A phenylalanine stands out from a helix of bacterial acylphosphatase, in the middle of the patch where our nanobody sits. This small enzyme, which hydrolyses acyl phosphates, is our target. Nobody has measured binding here: every structure and every outcome I describe is a computed prediction.

Here is the target: MVRRVSAYYSGMVQGVGFRFTAESIAGDLGVRGWVKNLRDGRVEIVAEAEEGALKDFLGRIEQSLSRYIRDADVKWQEPTGEFSEFRIAF

And here is the starting nanobody: QVQLVESGGGLVQAGGSLRLSCAASGSVSSIGFVGWYRQAPGKERELVAAIVILDGFTYYADSVKGRFTISRDNAKNTVYLQMNSLKPEDTAVYYCAAELFYDTSDYWGQGTQVTVSS

Computed backbone of the complex, before any changes:
């Protein structure tokens, strides 16, 4: 079952390769969407994939980047089907 | 603003070694992360190794673990990728990329070709 997540990460999350790490994990798992550094210092992810792949994606982000993440605000949503790839957005 | 210049690519026989350099100039004190990517013809680019400048944490793709080592020389503002035991499948253009603190952009070098012959 395809699902969608919208996530905001706070902490020392910019300048540590968050976007590049998320892109690499998404490529490994077939996750589509984007990751973006926000002007307020947070990182935003919007992603769609099968539910199991999305859970694995979020888990690997936490495992890889937990030392930099102070808080994560993750919301599950209805998928839109709008994404054909995972990209770093600006 | 940061400029990145890769060097050290070339042609090498399988089993050989190369060391790539990523020299940074400009606002180098703001660099927080440097990664090495590669892209072979007809394939998507792939992150192969990276270092977080703040704490020295390193990442390696499974395909290069034990063979490649990323390191840095703060005095020269240069990040190195030591590539040992090279295989034909390592053939690619290698790019370095940097992320700066509190900058929503990323920065890329122009790439250096690595060709591994059998």
């Amino acid at each position: 079952m395809v699902r969608r997540v919208s996530a905001y990460y706070s902490g020392m999350v910019q300048g540590v390769g968050f976007r590049f790490t998320a892109e690499s994990i998404a490529g490994d798992l077939g996750v589509r969407g984007w990751v973006k550094n926000l002007r307020d210092g947070r990182v935003e992810i919007v992603a769609e994939a099968e539910e199991g792949a999305l859970k694995d994606f979020l888990g690997r982000i936490e495992q890889s980047l937990s030392r930099y993440i102070r808080d994560a605000d993750v919301k599950w949503q209805e998928p839109t089907g709008e994404f054909s790839e995972f990209r770093i957005a600006f | 603003q940061v400029q990145l210049v890769e060097s050290g690519g070339g042609l090498v026989q399988a089993g050989g070694s190369l060391r790539l350099s990523c020299a940074a100039s400009g606002s180098v004190s703001s660099i927080g992360f440097v990664g090495w990517y590669r892209q072979a013809p007809g394939k998507e680019r792939e992150l192969v190794a990276a270092i977080v400048i703040l704490d020295g944490f390193t990442y390696y793709a499974d395909s290069v673990k034990g063979r490649f080592t990323i390191s840095r020389d703060n005095a020269k503002n240069t990040v190195y990728l030591q590539m040992n035991s090279l295989k034909p499948e390592d053939t690619a253009v290698y790019y370095c990329a940097a992320e700066l603190f509190y900058d929503t952009s990323d920065y890329w070098g122009q790439g250096t070709q690595v060709t591994v012959s059998s």

I number each chain sequentially, without an antibody scheme. That phenylalanine is target Phe20, and around it gather binder Phe33, Tyr37, Ala97, Asp106 and Trp108. Beside it lie target Arg19 and the loop of Gly15, Val16 and Gly17, which face the binder's CDR3. CDR2 meets target Arg67 and Tyr68, and binder Arg45, in the framework, makes a salt bridge with target Glu23.

We begin in the binder's CDR3, with threonine 104 to leucine. The threonine rests against target Asn37. Binding-wise, the variant is predicted to be improved. Leucine keeps that contact and reaches target Arg39, although binder Ala97 and Trp108 slip off Phe20. The longer, greasier side chain probably suits the hydrocarbon stretch of the arginine. This variant becomes the parent, the best design so far, on which we build.

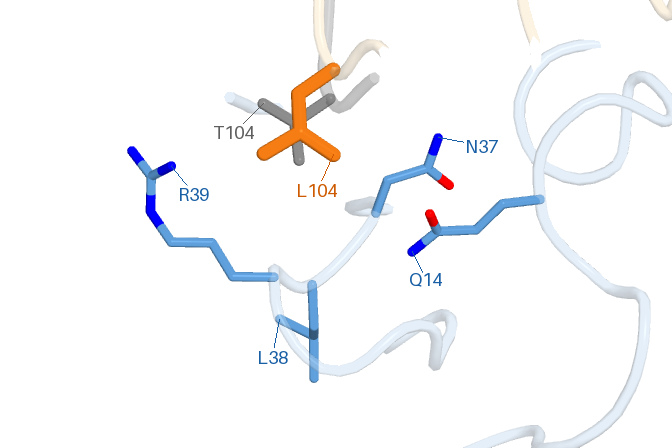
Threonine 104 to leucine, with the old side chain in gray, the new one in orange, and target Gln14, Asn37, Leu38 and Arg39 in blue. Dashes in these pictures mark polar contacts in a single prediction; the discussion ignores those that don't recur across predictions.

Over in CDR2, take phenylalanine 57 to glutamine. The ring lies against target Arg67. The computed outcome for engagement of the target is an improvement. Glutamine touches the same arginine, while binder Leu104 loosens from Asn37 and Arg39. The contacts don't explain the gain, though a polar amide may be more comfortable beside a charged residue. We carry the edit forward.

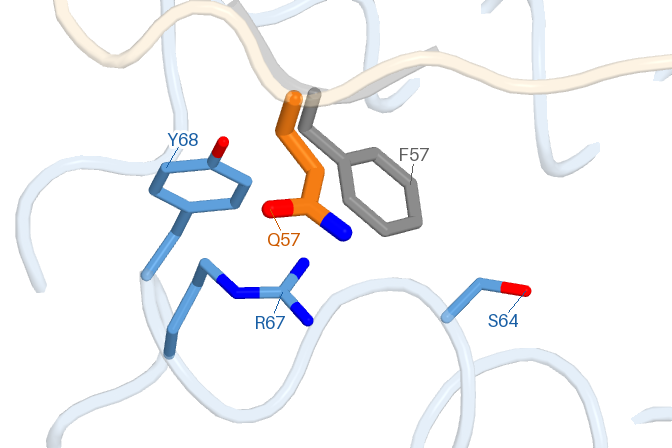
Phenylalanine 57 to glutamine, beside target Ser64, Arg67 and Tyr68.

Now consider leucine 104 to methionine. In this parent, the leucine only grazes target Gln14, Asn37, Arg39 and Phe90. Predicted affinity, set against the parent's, is similar. Methionine settles against Asn37, so one flexible, medium-sized hydrophobic side chain seems able to stand in for another. The parent keeps its leucine.

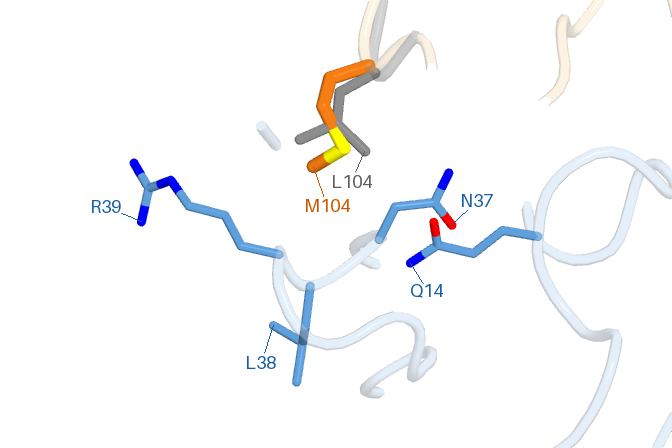
Leucine 104 to methionine, with target Gln14, Asn37, Leu38 and Arg39.

Also in CDR3, we have glutamate 99 to aspartate. The glutamate hydrogen-bonds to target Asn37 and the backbone of Gly15 and Gly17, touches Phe20, and makes a salt bridge with Arg19. Given this edit, the variant is expected to surpass the parent in binding.

Aspartate gives up Asn37 but keeps the rest, and adds a bond to the backbone of target Val16. Nearby, the backbones of binder Asp103 and Leu104 now bond to target Asn37 and Arg19, respectively. Binder Ala97 returns to Phe20, while Asp106 loses its salt bridge to Arg19. Backbone amides next to an arginine make a natural cradle for an anion, and the shorter acid may fill it while letting CDR3 draw closer. Aspartate joins the parent.

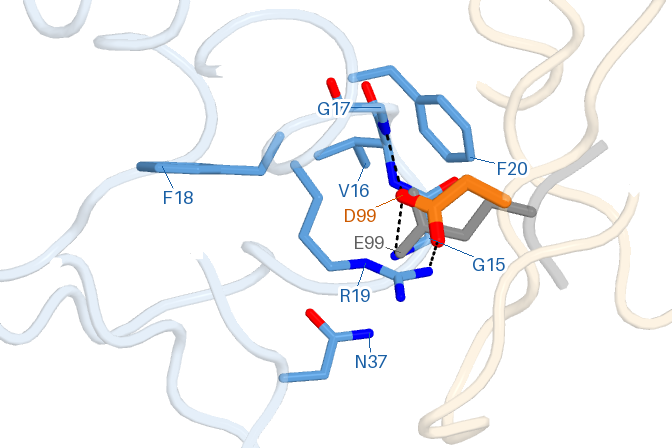
Glutamate 99 to aspartate, with target Gly15 through Phe20 and Asn37.

On that parent, try leucine 104 to phenylalanine. The leucine now nestles against target Asn37, Leu38 and Arg39, with its backbone bonded to Arg19. Incorporating the edit is predicted to reduce affinity sharply. The ring keeps the side-chain contacts, but the Arg19 bond goes, as do the bonds from binder Asp99 to Gly15 and Val16. I infer that a rigid, bulky group here nudges CDR3 out of position.

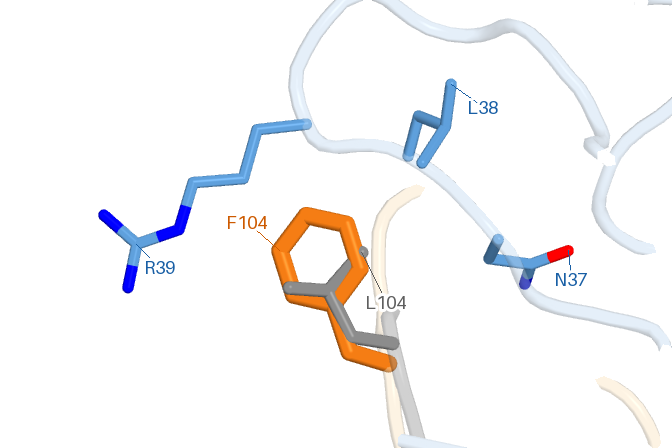
Leucine 104 to phenylalanine, next to target Asn37, Leu38 and Arg39.

Two residues along comes aspartate 106 to tryptophan. The aspartate touches target Phe20 and Phe90. This binder is modelled as a much weaker hit than the parent. Tryptophan keeps both neighbours and adds target Ile88, but binder Tyr37 and Trp108 lose Phe20, and Asp99 loses its bond to Gly15. The large ring apparently wins its place by disturbing the residues around it.

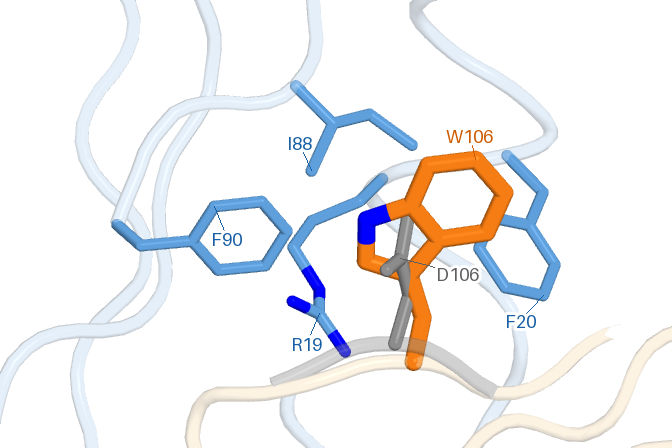
Aspartate 106 to tryptophan, among target Arg19, Phe20, Ile88 and Phe90.

Next is leucine 100 to histidine, at a CDR3 position that just brushes target Gly15. In predicted binding, the variant is severely impaired. Histidine has the same faint contact, and binder Leu47, in the framework, comes away from target Ser24. That hardly accounts for so large a loss. Perhaps the leucine supports the shape of the binder's own loop.

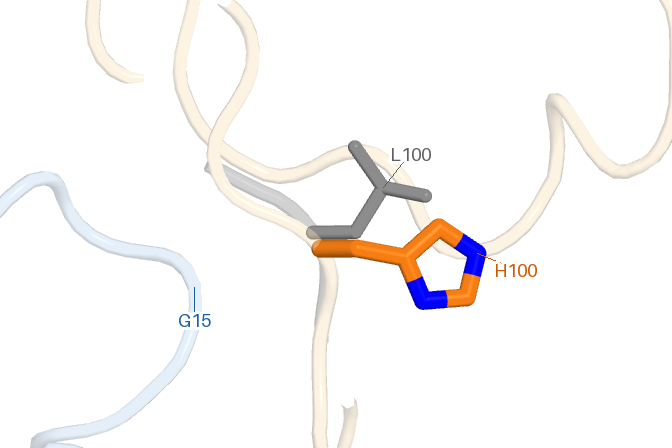
Leucine 100 to histidine, near target Gly15.

Next door, we change phenylalanine 101 to leucine. The ring lies on target Gly15. The computed outcome for target engagement is a loss. Leucine still touches Gly15, so the contacts offer no clear cause. Glycine leaves the backbone exposed, and a flat ring may cover that surface better than a branched chain does.

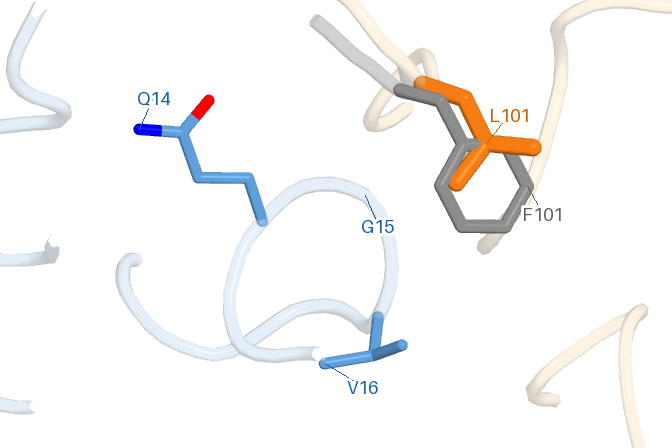
Phenylalanine 101 to leucine, alongside target Gln14, Gly15 and Val16.

What about aspartate 99 to valine? The aspartate bonds to the target backbone from Gly15 to Gly17, touches Phe20 and pairs with Arg19. Against the parent, predicted affinity is far lower. The binder can no longer be placed on the target with any confidence, so I have no new contacts to describe. Valine has neither charge nor side-chain hydrogen bonding, which presumably leaves the cradle unsatisfied.

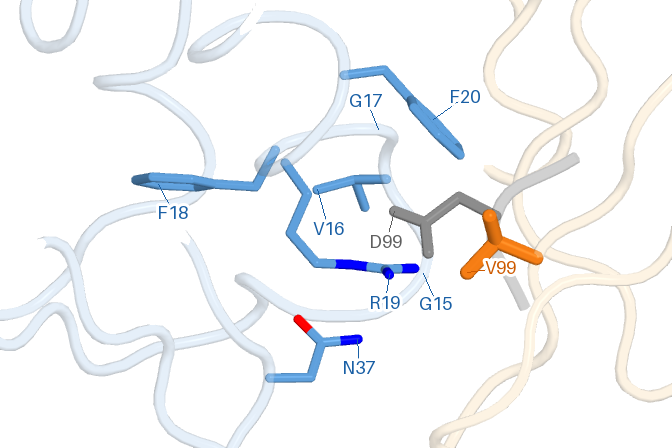
Aspartate 99 to valine, with target Gly15 through Phe20 and Asn37.

We return to the ring over target Gly15, with phenylalanine 101 to threonine. With this edit, the variant is expected to fall short of the parent in binding. Threonine only skims Gln14 and Gly15, and binder Asp99 loses its bond to Val16. Together with the leucine result, this suggests that the position benefits from a broad face.

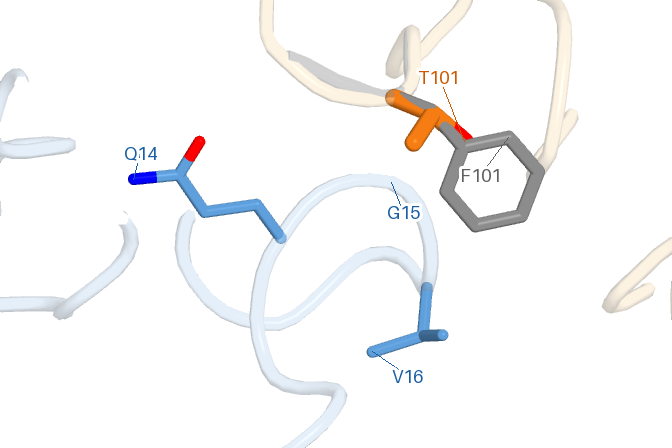
Phenylalanine 101 to threonine, beside target Gln14, Gly15 and Val16.

Now take leucine 100 to serine, where the leucine, remember, scarcely reaches target Gly15. Incorporating serine is predicted to reduce affinity. Its own contact is just as marginal, but binder Asp99 loses its bond to Val16, and Asp103 its bond to Asn37. Both polar replacements cost something, serine less than histidine, which fits an indirect role for leucine in holding CDR3 in shape.

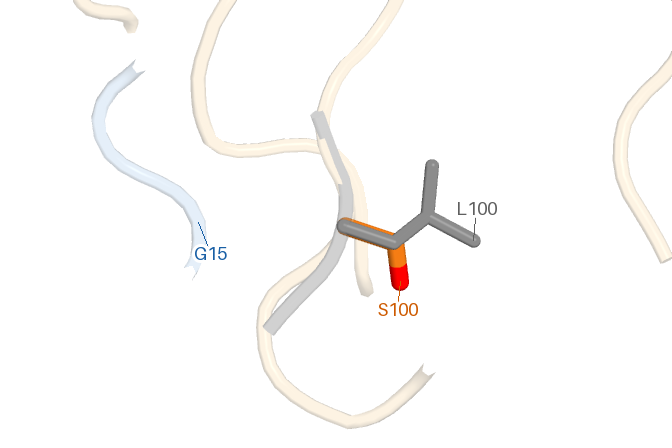
Leucine 100 to serine, near target Gly15.

Leucine 104 to threonine restores the starting residue in new surroundings. The leucine lies against target Asn37, Leu38 and Arg39. This binder is computed to be a weaker hit than the parent. Threonine keeps Asn37, Arg39 and the backbone bond to Arg19, but loses Leu38, while binder Tyr102 picks up target Gly41. Threonine probably offers too little hydrophobic surface here.

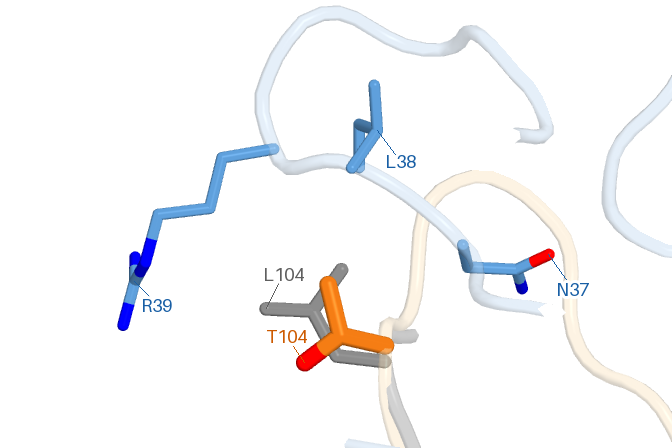
Leucine 104 to threonine, with target Asn37, Leu38 and Arg39.

Back in CDR2, the edit is aspartate 55 to valine. The aspartate leans on target Tyr68 and hydrogen-bonds to it. Binding-wise, the variant is predicted to be impaired. Valine hardly meets Arg67 or Tyr68. Binder Gln57 forms a hydrogen bond to the tyrosine instead, but that apparently does not replace what the aspartate supplies.

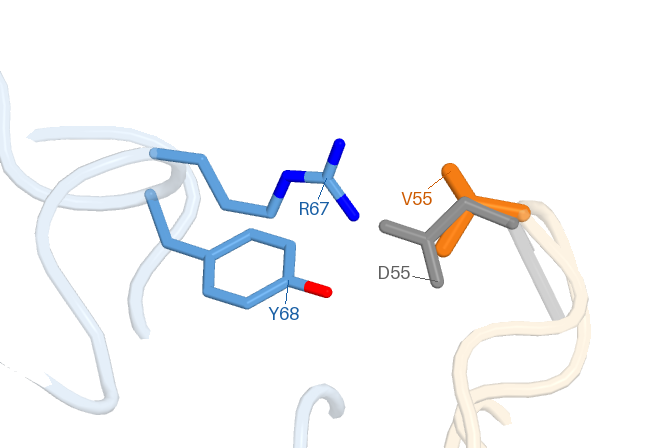
Aspartate 55 to valine, facing target Arg67 and Tyr68.

Consider leucine 104 to tryptophan, again replacing the residue that touches target Asn37, Leu38 and Arg39 and bonds through its backbone to Arg19. The modelled outcome for engagement is a large loss. Tryptophan keeps the side-chain contacts and even bonds to the backbone of Leu38, yet the Arg19 bond disappears, along with the bond from binder Asp99 to Val16. As with phenylalanine, aromatic bulk seems to pull the binder's backbone away from Arg19.

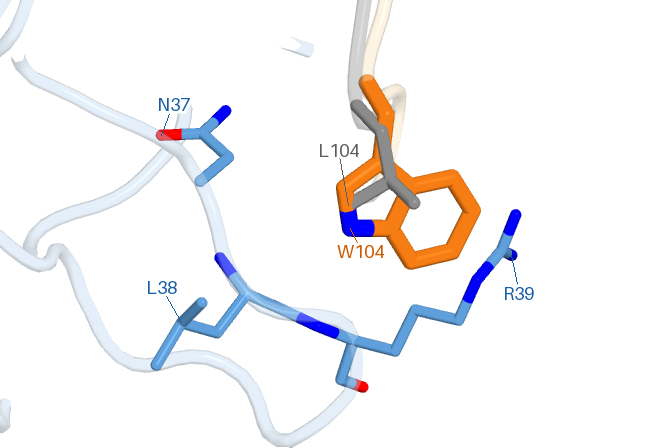
Leucine 104 to tryptophan, next to target Asn37, Leu38 and Arg39.

Here two edits arrive together: tyrosine 59 to serine in CDR2, and tyrosine 102 to glycine in CDR3. The tyrosines make only glancing contact, with target Ser24 and Gln14 respectively. Predicted affinity, relative to the parent, is higher. Neither new residue touches the target consistently, so the contacts leave the gain unexplained. Removing bulk or freeing the backbone might help the loops settle, but we cannot credit either edit alone. Both pass into the parent.

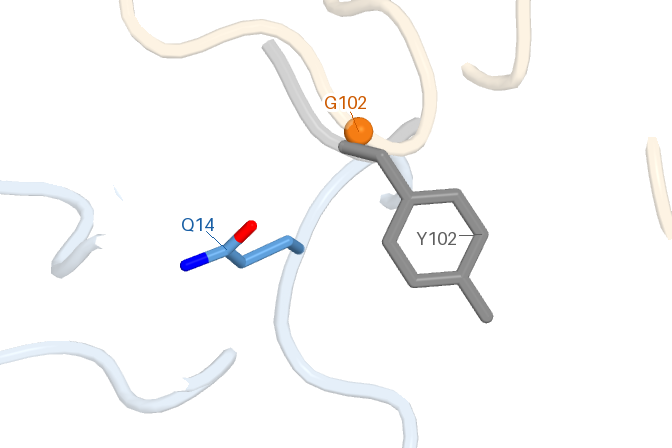
Tyrosine 102 to glycine, near target Gln14.

From there, we try aspartate 99 to leucine. In this parent, the aspartate bonds to the backbone of target Gly15 and Gly17, touches Phe20 and pairs with Arg19. Given leucine, the variant is expected to fall far short of the parent in binding. No reliable arrangement of the complex emerges. Leucine has roughly the shape of aspartate, so, as with valine, the missing carboxylate is the likely cause.

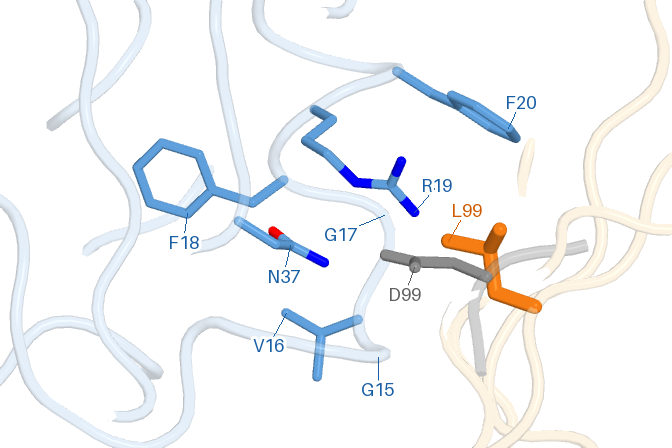
Aspartate 99 to leucine, with target Gly15 through Phe20 and Asn37.

In CDR2, take aspartate 55 to tryptophan. The aspartate still touches target Tyr68 and hydrogen-bonds to it. This binder is predicted to be a weaker hit than the parent. Tryptophan lies against the tyrosine without the hydrogen bond. Binder Val52 loses target Val16, although Leu104 gains Leu38. Taken with the valine result, this suggests that nonpolar contact is a poor substitute for the aspartate's bond.

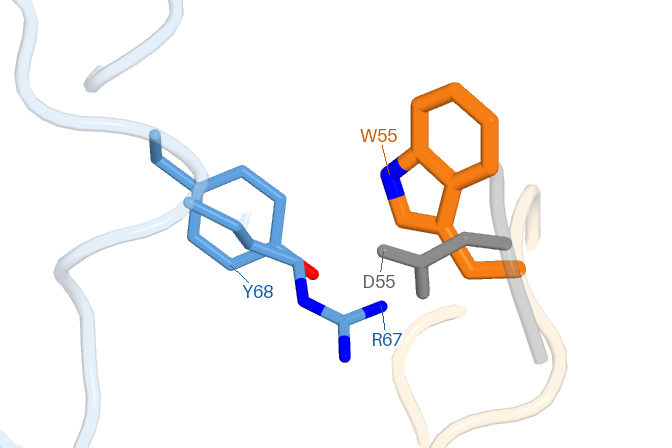
Aspartate 55 to tryptophan, facing target Arg67 and Tyr68.

Our best design therefore carries phenylalanine 57 to glutamine, tyrosine 59 to serine, glutamate 99 to aspartate, tyrosine 102 to glycine and threonine 104 to leucine. It is predicted to bind far better than the starting nanobody, and its interface is modelled with confidence.

Here is its sequence: QVQLVESGGGLVQAGGSLRLSCAASGSVSSIGFVGWYRQAPGKERELVAAIVILDGQTSYADSVKGRFTISRDNAKNTVYLQMNSLKPEDTAVYYCAADLFGDLSDYWGQGTQVTVSS

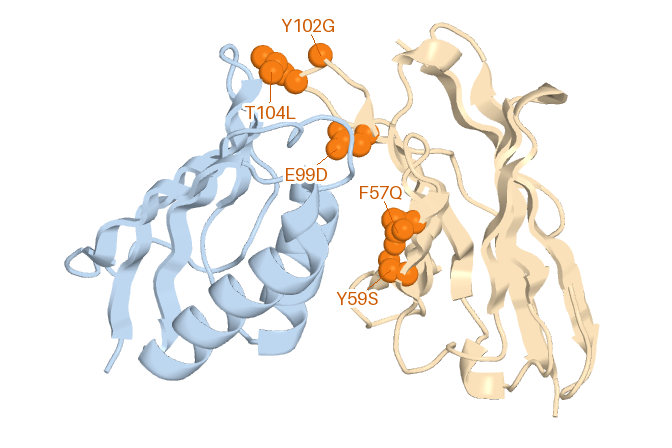
The whole final complex, with the target in pale blue, the binder in pale orange, and the side chains that differ from the start as orange spheres.

So what does this target want from a binder? Above all, the predictions favor a carboxylate at binder position 99, aspartate over glutamate, set between the target's glycine-rich loop and Arg19. Around it, the best design has backbone hydrogen bonds from binder Phe33 to target Gly15, from Asp103 to Asn37, and from Leu104 and Ser105 to Arg19. It also keeps target Phe20 enclosed by binder Phe33, Tyr37, Ala97, Asp106 and Trp108, though most of those positions remain untested.

Elsewhere on the binder, the predictions favor a medium-sized, nonaromatic hydrophobic residue at 104, leucine at 100, a flat ring at 101 over target Gly15, aspartate at 55 for target Tyr68, and glutamine at 57 beside target Arg67. Small residues at 59 and 102 are favored as a pair. What the predictions tell us to avoid is a hydrophobic residue at 99 or 55, a polar one at 100, and a large aromatic at 104 or 106, where even a new contact seems to cost more in the surrounding interface than it brings.